Mutating a nanobody against a Clostridium perfringens triple tyrosine motif-containing protein

The target was a triple tyrosine motif-containing protein from Clostridium perfringens.

Target sequence: STVASLNVSGNKYVGSTLKMEATANPQTDTLYKLWVCDRSTDTWTVLSDWSSKNSIDYVPKKAGRYTFTVHVKHKNSSNVNEDDYKSMDVNVASPKSTVASLNVSGNKYVGSTLKMEATA

Starting nanobody, numbered sequentially rather than by an antibody scheme: QVKLEESGGGSVQTGGSLRLTCAASGRTDSINAVGWFRQAPGKEREFVSGIRWSGRPLGYADSVKGRFTISRDNAKNTVDLQMNSLKPEDTAIYYCAALLGRTFLPDASYFMYWGQGTQVTVSS

Predicted starting complex, target first:
């Protein structure tokens, strides 16, 4: 079997649900093994072991770069490992804060202290 | 891709010795560590021993400490497991596996590539 596609969808923020999906040739009779690596720790984790399941949800707990990898093989393959694989990187951000207001206060003349305040 | 092939299995009497070899080929520069695992009939696969690709041993299961020695020659793409003082409880299929990430844990789920296994049978 060969990998036809690998996609990761969803909002790329900590706590958001990402959906990892893969397709193969042939689509039928292909087994999938789904992996993710947290590149900040360089740690690989099996999300789904060898089965017909070609998609899974994943909720990242840390911001950073992640590598998603799919391994595929035909159900009749003599390979212990994959026939083919594909990887893609996803950057996961912390939830955004936006400036709601910005204020400067104090006397605005030379030598005075100004106070800068922001709210999110 | 990494390909792993085990050799050296067989049958031996209690108290005997065997030496298993795991030969790696393909993208061997991607290997961070190699582990030996074993699986007896009806049981889950269990960690036996691990070694960094650099040659530094990472540990042994309590049940094999003092009897098994893992080693690697840096000039070779092989990892050896010397098994001495074998017991019937050591009977299993032995697998080598490659870990590509830097974090070592004695858990099969962290190992990306596997060999086909070699049978070790220890008779009483």
């Amino acid at each position: 079997s060969t990998v036809a596609s690998l996609n990761v969808s969803g909002n790329k923020y900590v706590g958001s649900t990402l959906k990892m999906e893969a397709t193969a040739n042939p689509q039928t009779d292909t087994l999938y093994k789904l992996w993710v690596c947290d590149r900040s720790t360089d740690t690989w984790t099996v999300l789904s072991d060898w089965s017909s399941k070609n998609s899974i949800d994943y909720v990242p707990k840390k911001a950073g770069r992640y590598t998603f990898t799919v391994h595929v093989k035909h159900k009749n393959s003599s390979n212990v490992n994959e026939d083919d694989y594909k990887s893609m990187d996803v950057n996961v951000a912390s939830p955004k804060s936006t400036v709601a207001s910005l204020n400067v206060s104090g006397n605005k003349y030379v030598g005075s202290t100004l106070k800068m305040e922001a709210t999110a | 891709q990494v390909k792993l092939e085990e050799s050296g299995g067989g049958s031996v009497q209690t108290g005997g010795s065997l030496r298993l070899t795991c030969a790696a080929s393909g993208r061997t520069d991607s290997i961070n560590a190699v582990g030996w695992f074993r699986q007896a009939p009806g049981k889950e696969r269990e960690f036996v021993s691990g070694i960094r690709w650099s040659g530094r041993p990472l540990g042994y299961a309590d049940s094999v400490k003092g009897r098994f020695t893992i080693s690697r020659d840096n000039a070779k793409n092989t990892v050896d497991l010397q098994m001495n003082s074998l017991k019937p409880e050591d009977t299993a299929i032995y697998y080598c596996a490659a870990l590509l990430g830097r974090t070592f844990l004695p858990d099969a789920s962290y190992f990306m590539y596997w060999g086909q296994g070699t049978q070790v049978t220890v008779s009483s």

Every structure and outcome here is a computed prediction, and none was tested at the bench.

The first candidate carried D107->T + M112->P, both in the binder's CDR3, and its predicted target engagement was reduced relative to the starting design. D107 had made no stable contact, whereas M112 had rested against the target's W35, W44 and H71. The mutant could not be placed reliably on the target. Trading a flexible methionine that suits aromatic rings for a short, backbone-constraining proline seemed the likelier cause, though neither mutation was tried alone. The starting design remained the incumbent.

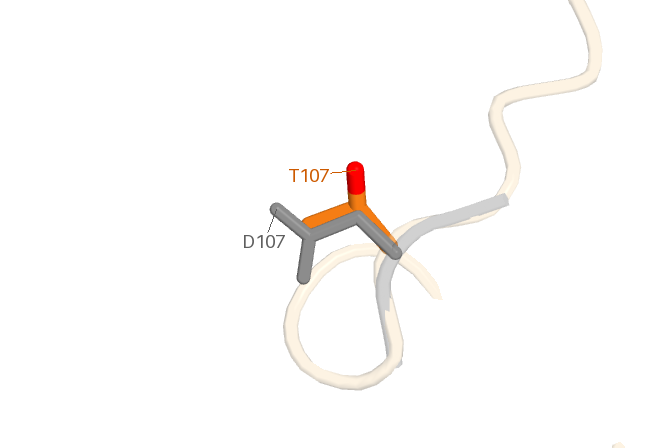
D107->T overlaid on the earlier pose, with the old side chain gray and the new one orange; target residues, blue when shown, are too distant to appear. Dashes in these pictures mark polar contacts in a single prediction; the text counts only contacts that most of the models share.

Once L100->F + T103->N was introduced into CDR3, the modelled interaction strengthened. L100 had only grazed target D42 and W44, while the larger, aromatic F100 lay against W44. T103 had hydrogen-bonded to target T43 and the backbone of T41; N103 instead leaned on T43 and hydrogen-bonded to the backbone of W44, plausibly helped by its longer reach. Elsewhere, binder S109 gained a backbone hydrogen bond to target K33, binder Y110 met target V46, and binder Q1 lost its packing against target E82. The credit could not be divided, and both mutations were carried forward.

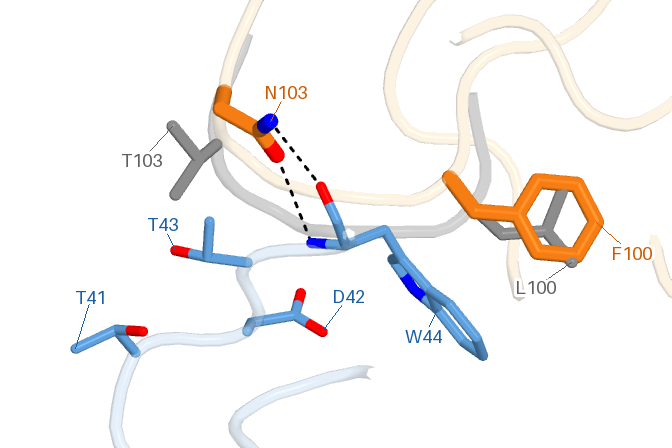
L100->F and T103->N beside target T41, D42, T43 and W44.

The binder with N103->T + F104->Y was predicted to underperform the incumbent. Threonine recovered its hydrogen bond to target T43 but gave up the one to the W44 backbone, and neither aromatic residue at binder position 104 made lasting contact. This suggested that the bond to W44 was the more useful one, although an indirect cost from Y104 remained possible. The pair was dropped.

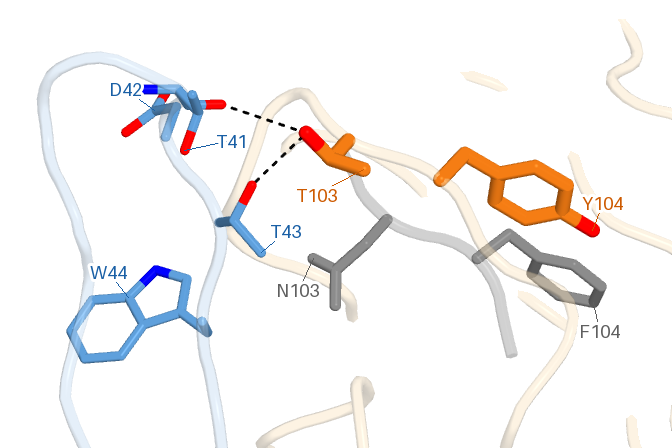
N103->T and F104->Y with target residues T41 to W44.

Y113->R, at the end of CDR3, improved predicted engagement relative to the incumbent. The tyrosine had lain against target H71, N81 and E82 and hydrogen-bonded to E82. Arginine kept the N81 contact and formed a salt bridge with E82, so pairing opposite charges apparently outweighed the lost ring packing. Binder Y110 also picked up target T45, and framework W114 took over from Q116 against target V80. This candidate became the incumbent.

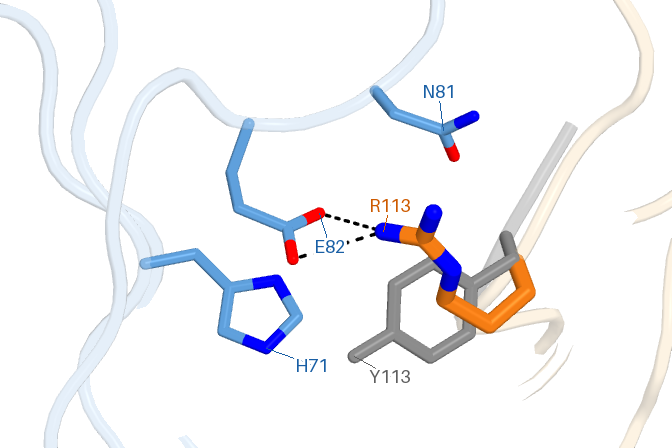
Y113->R among target H71, N81 and E82.

Once F111->Y was introduced into CDR3, the computed interaction stayed at about the same strength. F111 had just brushed target W35, and tyrosine held no consistent contact. Around it, binder F100 and N103 gained contacts with target W44, and R113 settled against target E82. In exchange, binder S109 lost its bond to target K33, and Y110 came away from target T45 and V46. These shifts may have cancelled out, and the incumbent stayed.

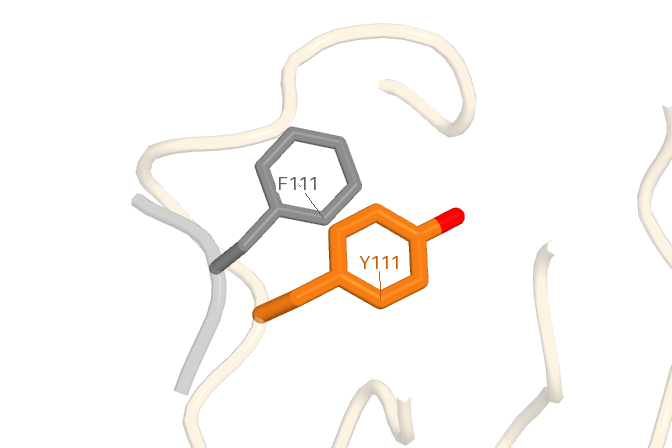
F111->Y, with no target residue near enough to draw.

The binder with A33->E + A108->T fell far short of the incumbent in the predictions. Neither alanine, in CDR1 and CDR3 respectively, had been in steady contact with the target, yet the mutant had no dependable binding pose. Larger side chains might have disturbed how the loops sat, but the contacts offered no explanation. Both alanines were retained.

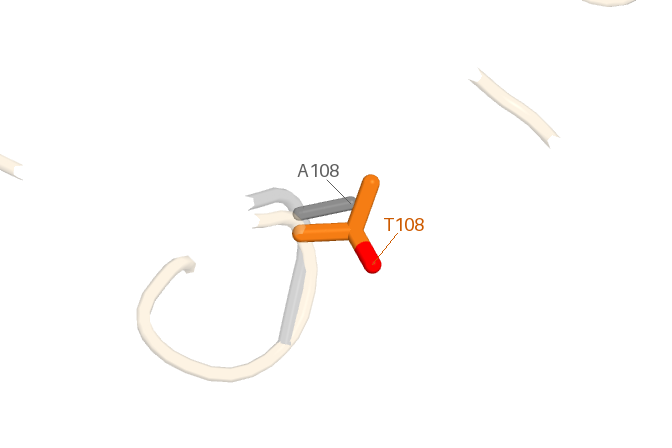
The A108->T site, with no target residue in drawing range.

With R102->K in CDR3, predicted engagement was comparable to the incumbent's. Both residues lay against target D42 and made a backbone-to-backbone hydrogen bond with it. That bond uses no side-chain atoms, and lysine is also long and positively charged, which probably explained the tolerance. R102 was kept.

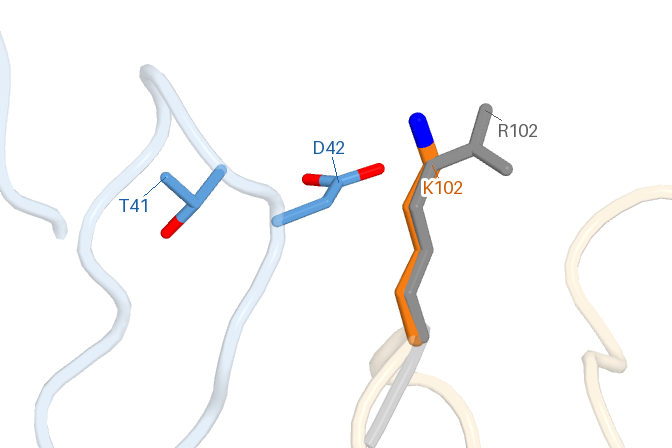
R102->K next to target T41 and D42.

Once F100->I + S109->Y was introduced into CDR3, the modelled interaction weakened sharply. In the incumbent, F100 by now only skimmed target D42 and W44, while S109 had its backbone hydrogen bond to target K33. No trustworthy pose emerged for the mutant. A bulky tyrosine may not have fitted where the loop approached K33, but the branched isoleucine could also have contributed. Neither was adopted.

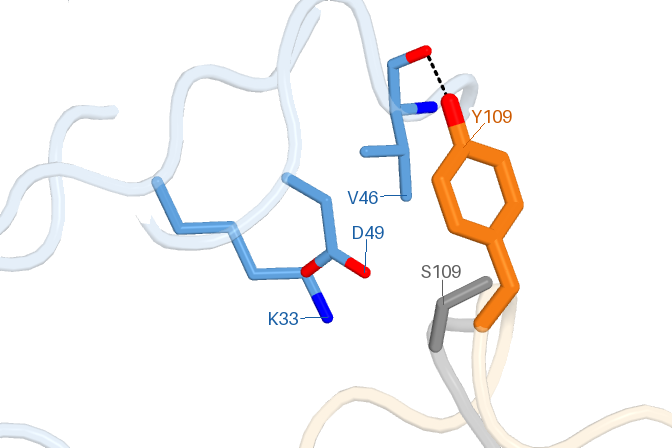
S109->Y with target K33, V46 and D49.

The binder with L99->N + S109->A, both in CDR3, was predicted to outbind the incumbent. Position 99 had no stable target contact before or after, and A109 made the same backbone hydrogen bond to target K33 as serine had. The serine hydroxyl was evidently unnecessary for that bond, but the contacts did not explain the gain. Either mutation might have favored a suitable loop shape, and both went into the new incumbent.

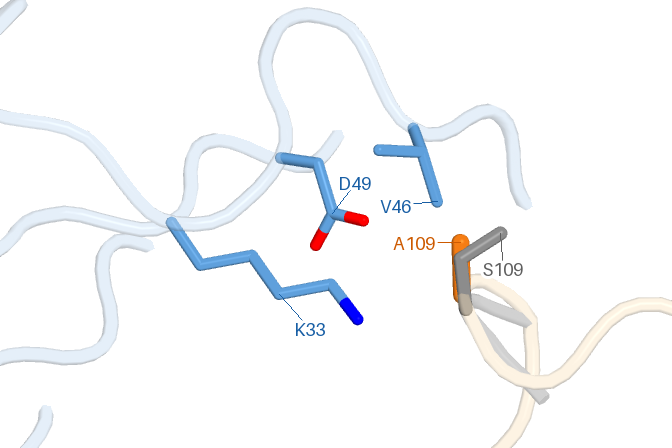
S109->A with target K33, V46 and D49.

N103->T + F111->Y greatly reduced predicted engagement relative to this incumbent. N103 had rested on target T43 and bonded to the W44 backbone, whereas the shorter threonine hardly reached either residue. Binder position 111 remained at the fringe of target K33 and W35. The lost hydrogen bond was a plausible cost, but this candidate could not separate it from the effect of the tyrosine. The pair was discarded.

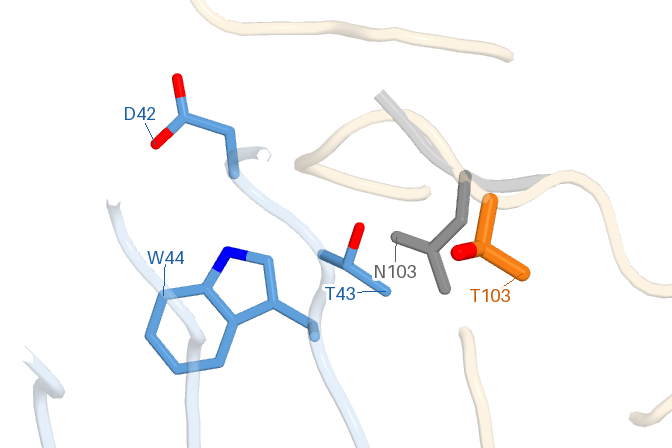
N103->T beside target D42, T43 and W44.

Once F111->Y was introduced alone into the incumbent carrying N99 and A109, the computed interaction weakened greatly. Either ring made only glancing contact with target K33 and W35, but the neighboring binder residue Y110 lost its packing against target T45. That small change hardly accounted for so large a drop. Because the same mutation had been neutral before L99->N + S109->A, the revised loop may have been less able to accommodate the extra hydroxyl. F111 stayed.

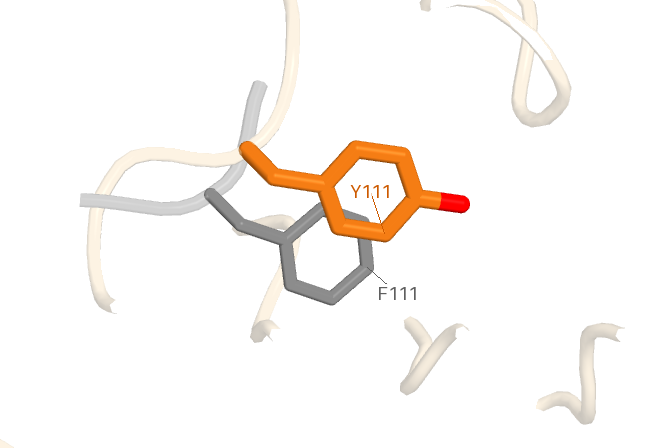
F111->Y, with the target too far away to be drawn.

The binder with A108->T alone was predicted to underperform the incumbent by a wide margin. A108 had only lightly touched target K33, yet the threonine variant could not be positioned with confidence and was set aside. This time the damage belonged to a single mutation. Threonine branches close to the backbone, so a reasonable inference was that it crowded this part of CDR3 or changed its preferred shape.

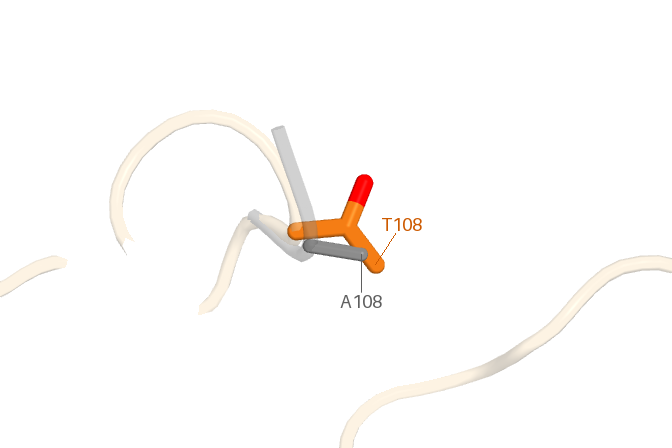
A108->T overlaid on the earlier pose, with no target residue close enough to show.

Predicted engagement with N103->H was much lower than the incumbent's. Histidine still lay against target T43, but the hydrogen bond to the W44 backbone disappeared. Its ring can donate and accept hydrogen bonds, so the problem was probably geometry, with asparagine's compact amide better placed to meet the target strand. Threonine had missed the same bond. N103 was retained.

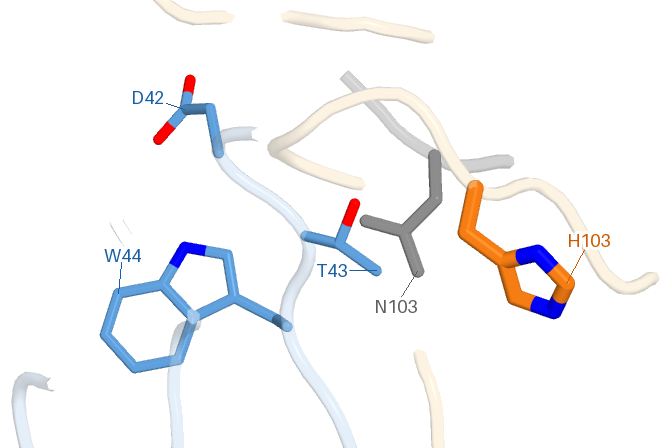
N103->H alongside target D42, T43 and W44.

Once L58->T + F111->Y was introduced, the modelled interaction became far weaker. Position 58, in CDR2, had no regular target contact as either residue. F111 had brushed target K33 and W35, and Y111 brushed only W35. Since F111->Y alone had already caused a large drop in this incumbent, the result said little about L58->T. Neither was kept.

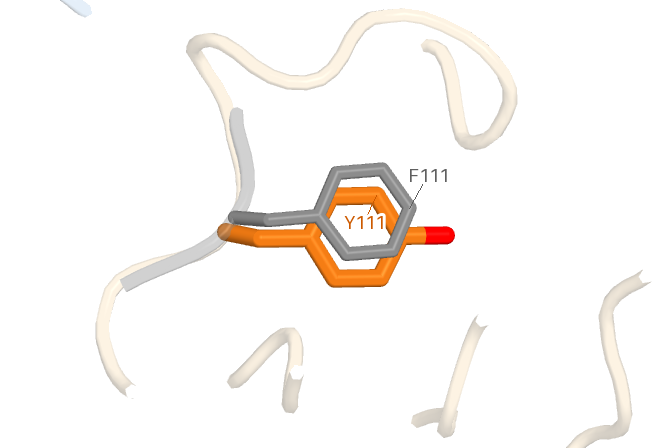
The F111->Y site, without any target residue in range.

The binder with Y110->L in CDR3 trailed the incumbent in predicted binding. Tyrosine had lain across target T45 and V46, while leucine made only marginal contact with W35, W44 and V46. Hydrophobic character alone did not seem sufficient here, and the reach and broad face of the ring probably covered this stretch of strand better. Y110 stayed.

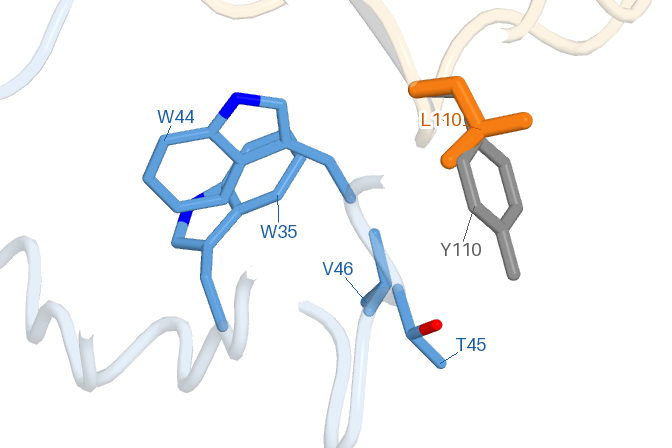
Y110->L with target W35, W44, T45 and V46.

A108->T + F111->Y left predicted engagement far below the incumbent's. Both original residues had sat at the margin of the interface, A108 near target K33 and F111 near K33 and W35, and the double mutant yielded no reliable pose. Each mutation had been very costly alone, and there was no sign that one compensated for the other. The incumbent was unchanged.

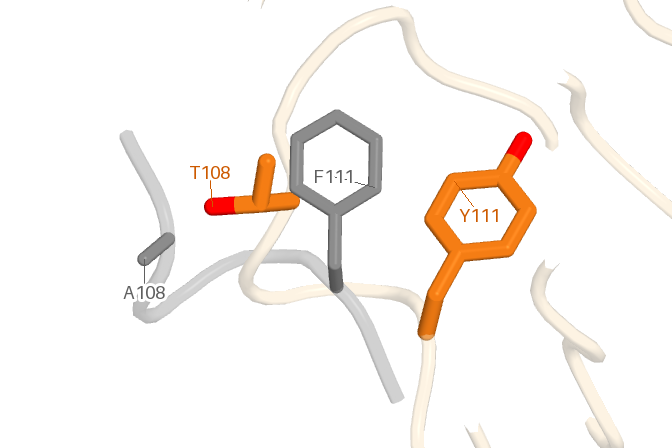
A108->T and F111->Y, with no target residue near enough to appear.

Once P57->V + F111->Y was introduced, the computed interaction weakened severely. Position 57 in CDR2 made no sustained contact either way, and position 111 still just grazed target K33 and W35. Binder F100 gained packing against target W44, but R102 lost both its backbone bond and its packing with target D42, and N103 slipped off target T43. That loosening along the strand may have contributed, though P57->V could not be blamed with F111->Y also present. Both were dropped.

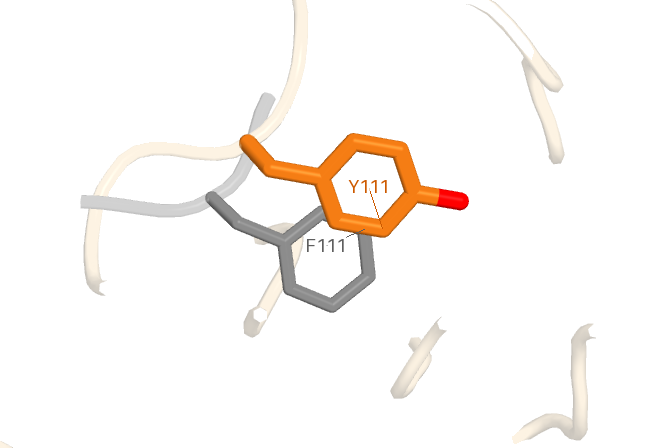
A close view of F111->Y, with no target residue within drawing distance.

The binder with R56->G + A108->T was predicted to perform far worse than the incumbent. R56, in CDR2, had no persistent target contact, and A108 had scarcely reached target K33. As with every candidate containing T108, no convincing pose was found. A108->T was enough to produce such a result alone, so the effect of the glycine remained unknown, and the pair was not carried forward.

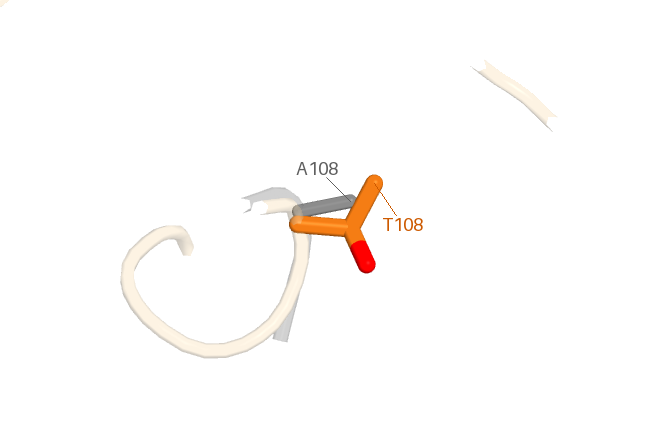
A108->T superimposed on the earlier pose, with the target out of drawing range.

The best design overall was the incumbent carrying L99->N + L100->F + T103->N + S109->A + Y113->R, all in CDR3. It was predicted to bind far better than the starting nanobody, and its interface was modelled with confidence.

Final sequence: QVKLEESGGGSVQTGGSLRLTCAASGRTDSINAVGWFRQAPGKEREFVSGIRWSGRPLGYADSVKGRFTISRDNAKNTVDLQMNSLKPEDTAIYYCAANFGRNFLPDAAYFMRWGQGTQVTVSS

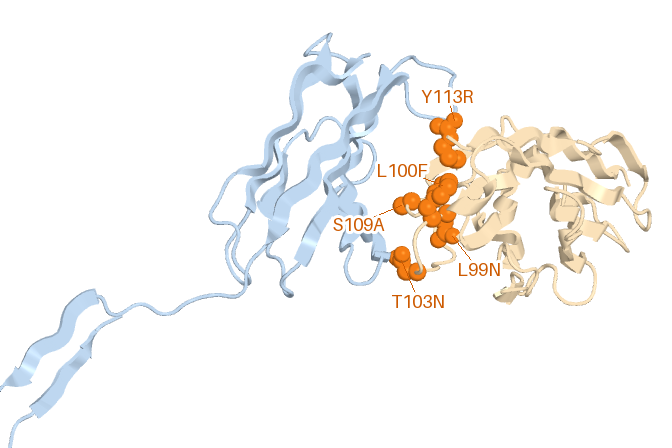
The whole final complex, with the target pale blue, the binder pale orange and the side chains that differ from the start shown as orange spheres.

Taken together, the predictions favored a CDR3 that followed the target strand from D42 to V46. Binder position 102 paired backbone to backbone with target D42 and accepted either arginine or lysine. Position 103 did best with asparagine, the only residue tried there that bonded to the backbone of target W44. Position 110 preferred tyrosine to leucine over target T45 and V46. A small residue at 109 preserved the backbone bond to target K33, although A109, like N99 and F100, was only ever favored as half of a pair.

The rest of the modelled interface relied on the binder's flexible, hydrophobic M112 against target W35, W44 and H71, and on a positively charged arginine at 113 facing target E82. Framework W114 added packing against target V80 and a backbone hydrogen bond to target N81.

The predictions argued against histidine and probably threonine at binder position 103, threonine at 108, and tyrosine at 111 once N99 and A109 were present. Proline at 112 and tyrosine at 109 were also suspect, though each was tried only alongside another mutation. A108 and F111 hardly touched the target, yet the predictions strongly favored keeping both, perhaps because they held the loop in the shape its other contacts required.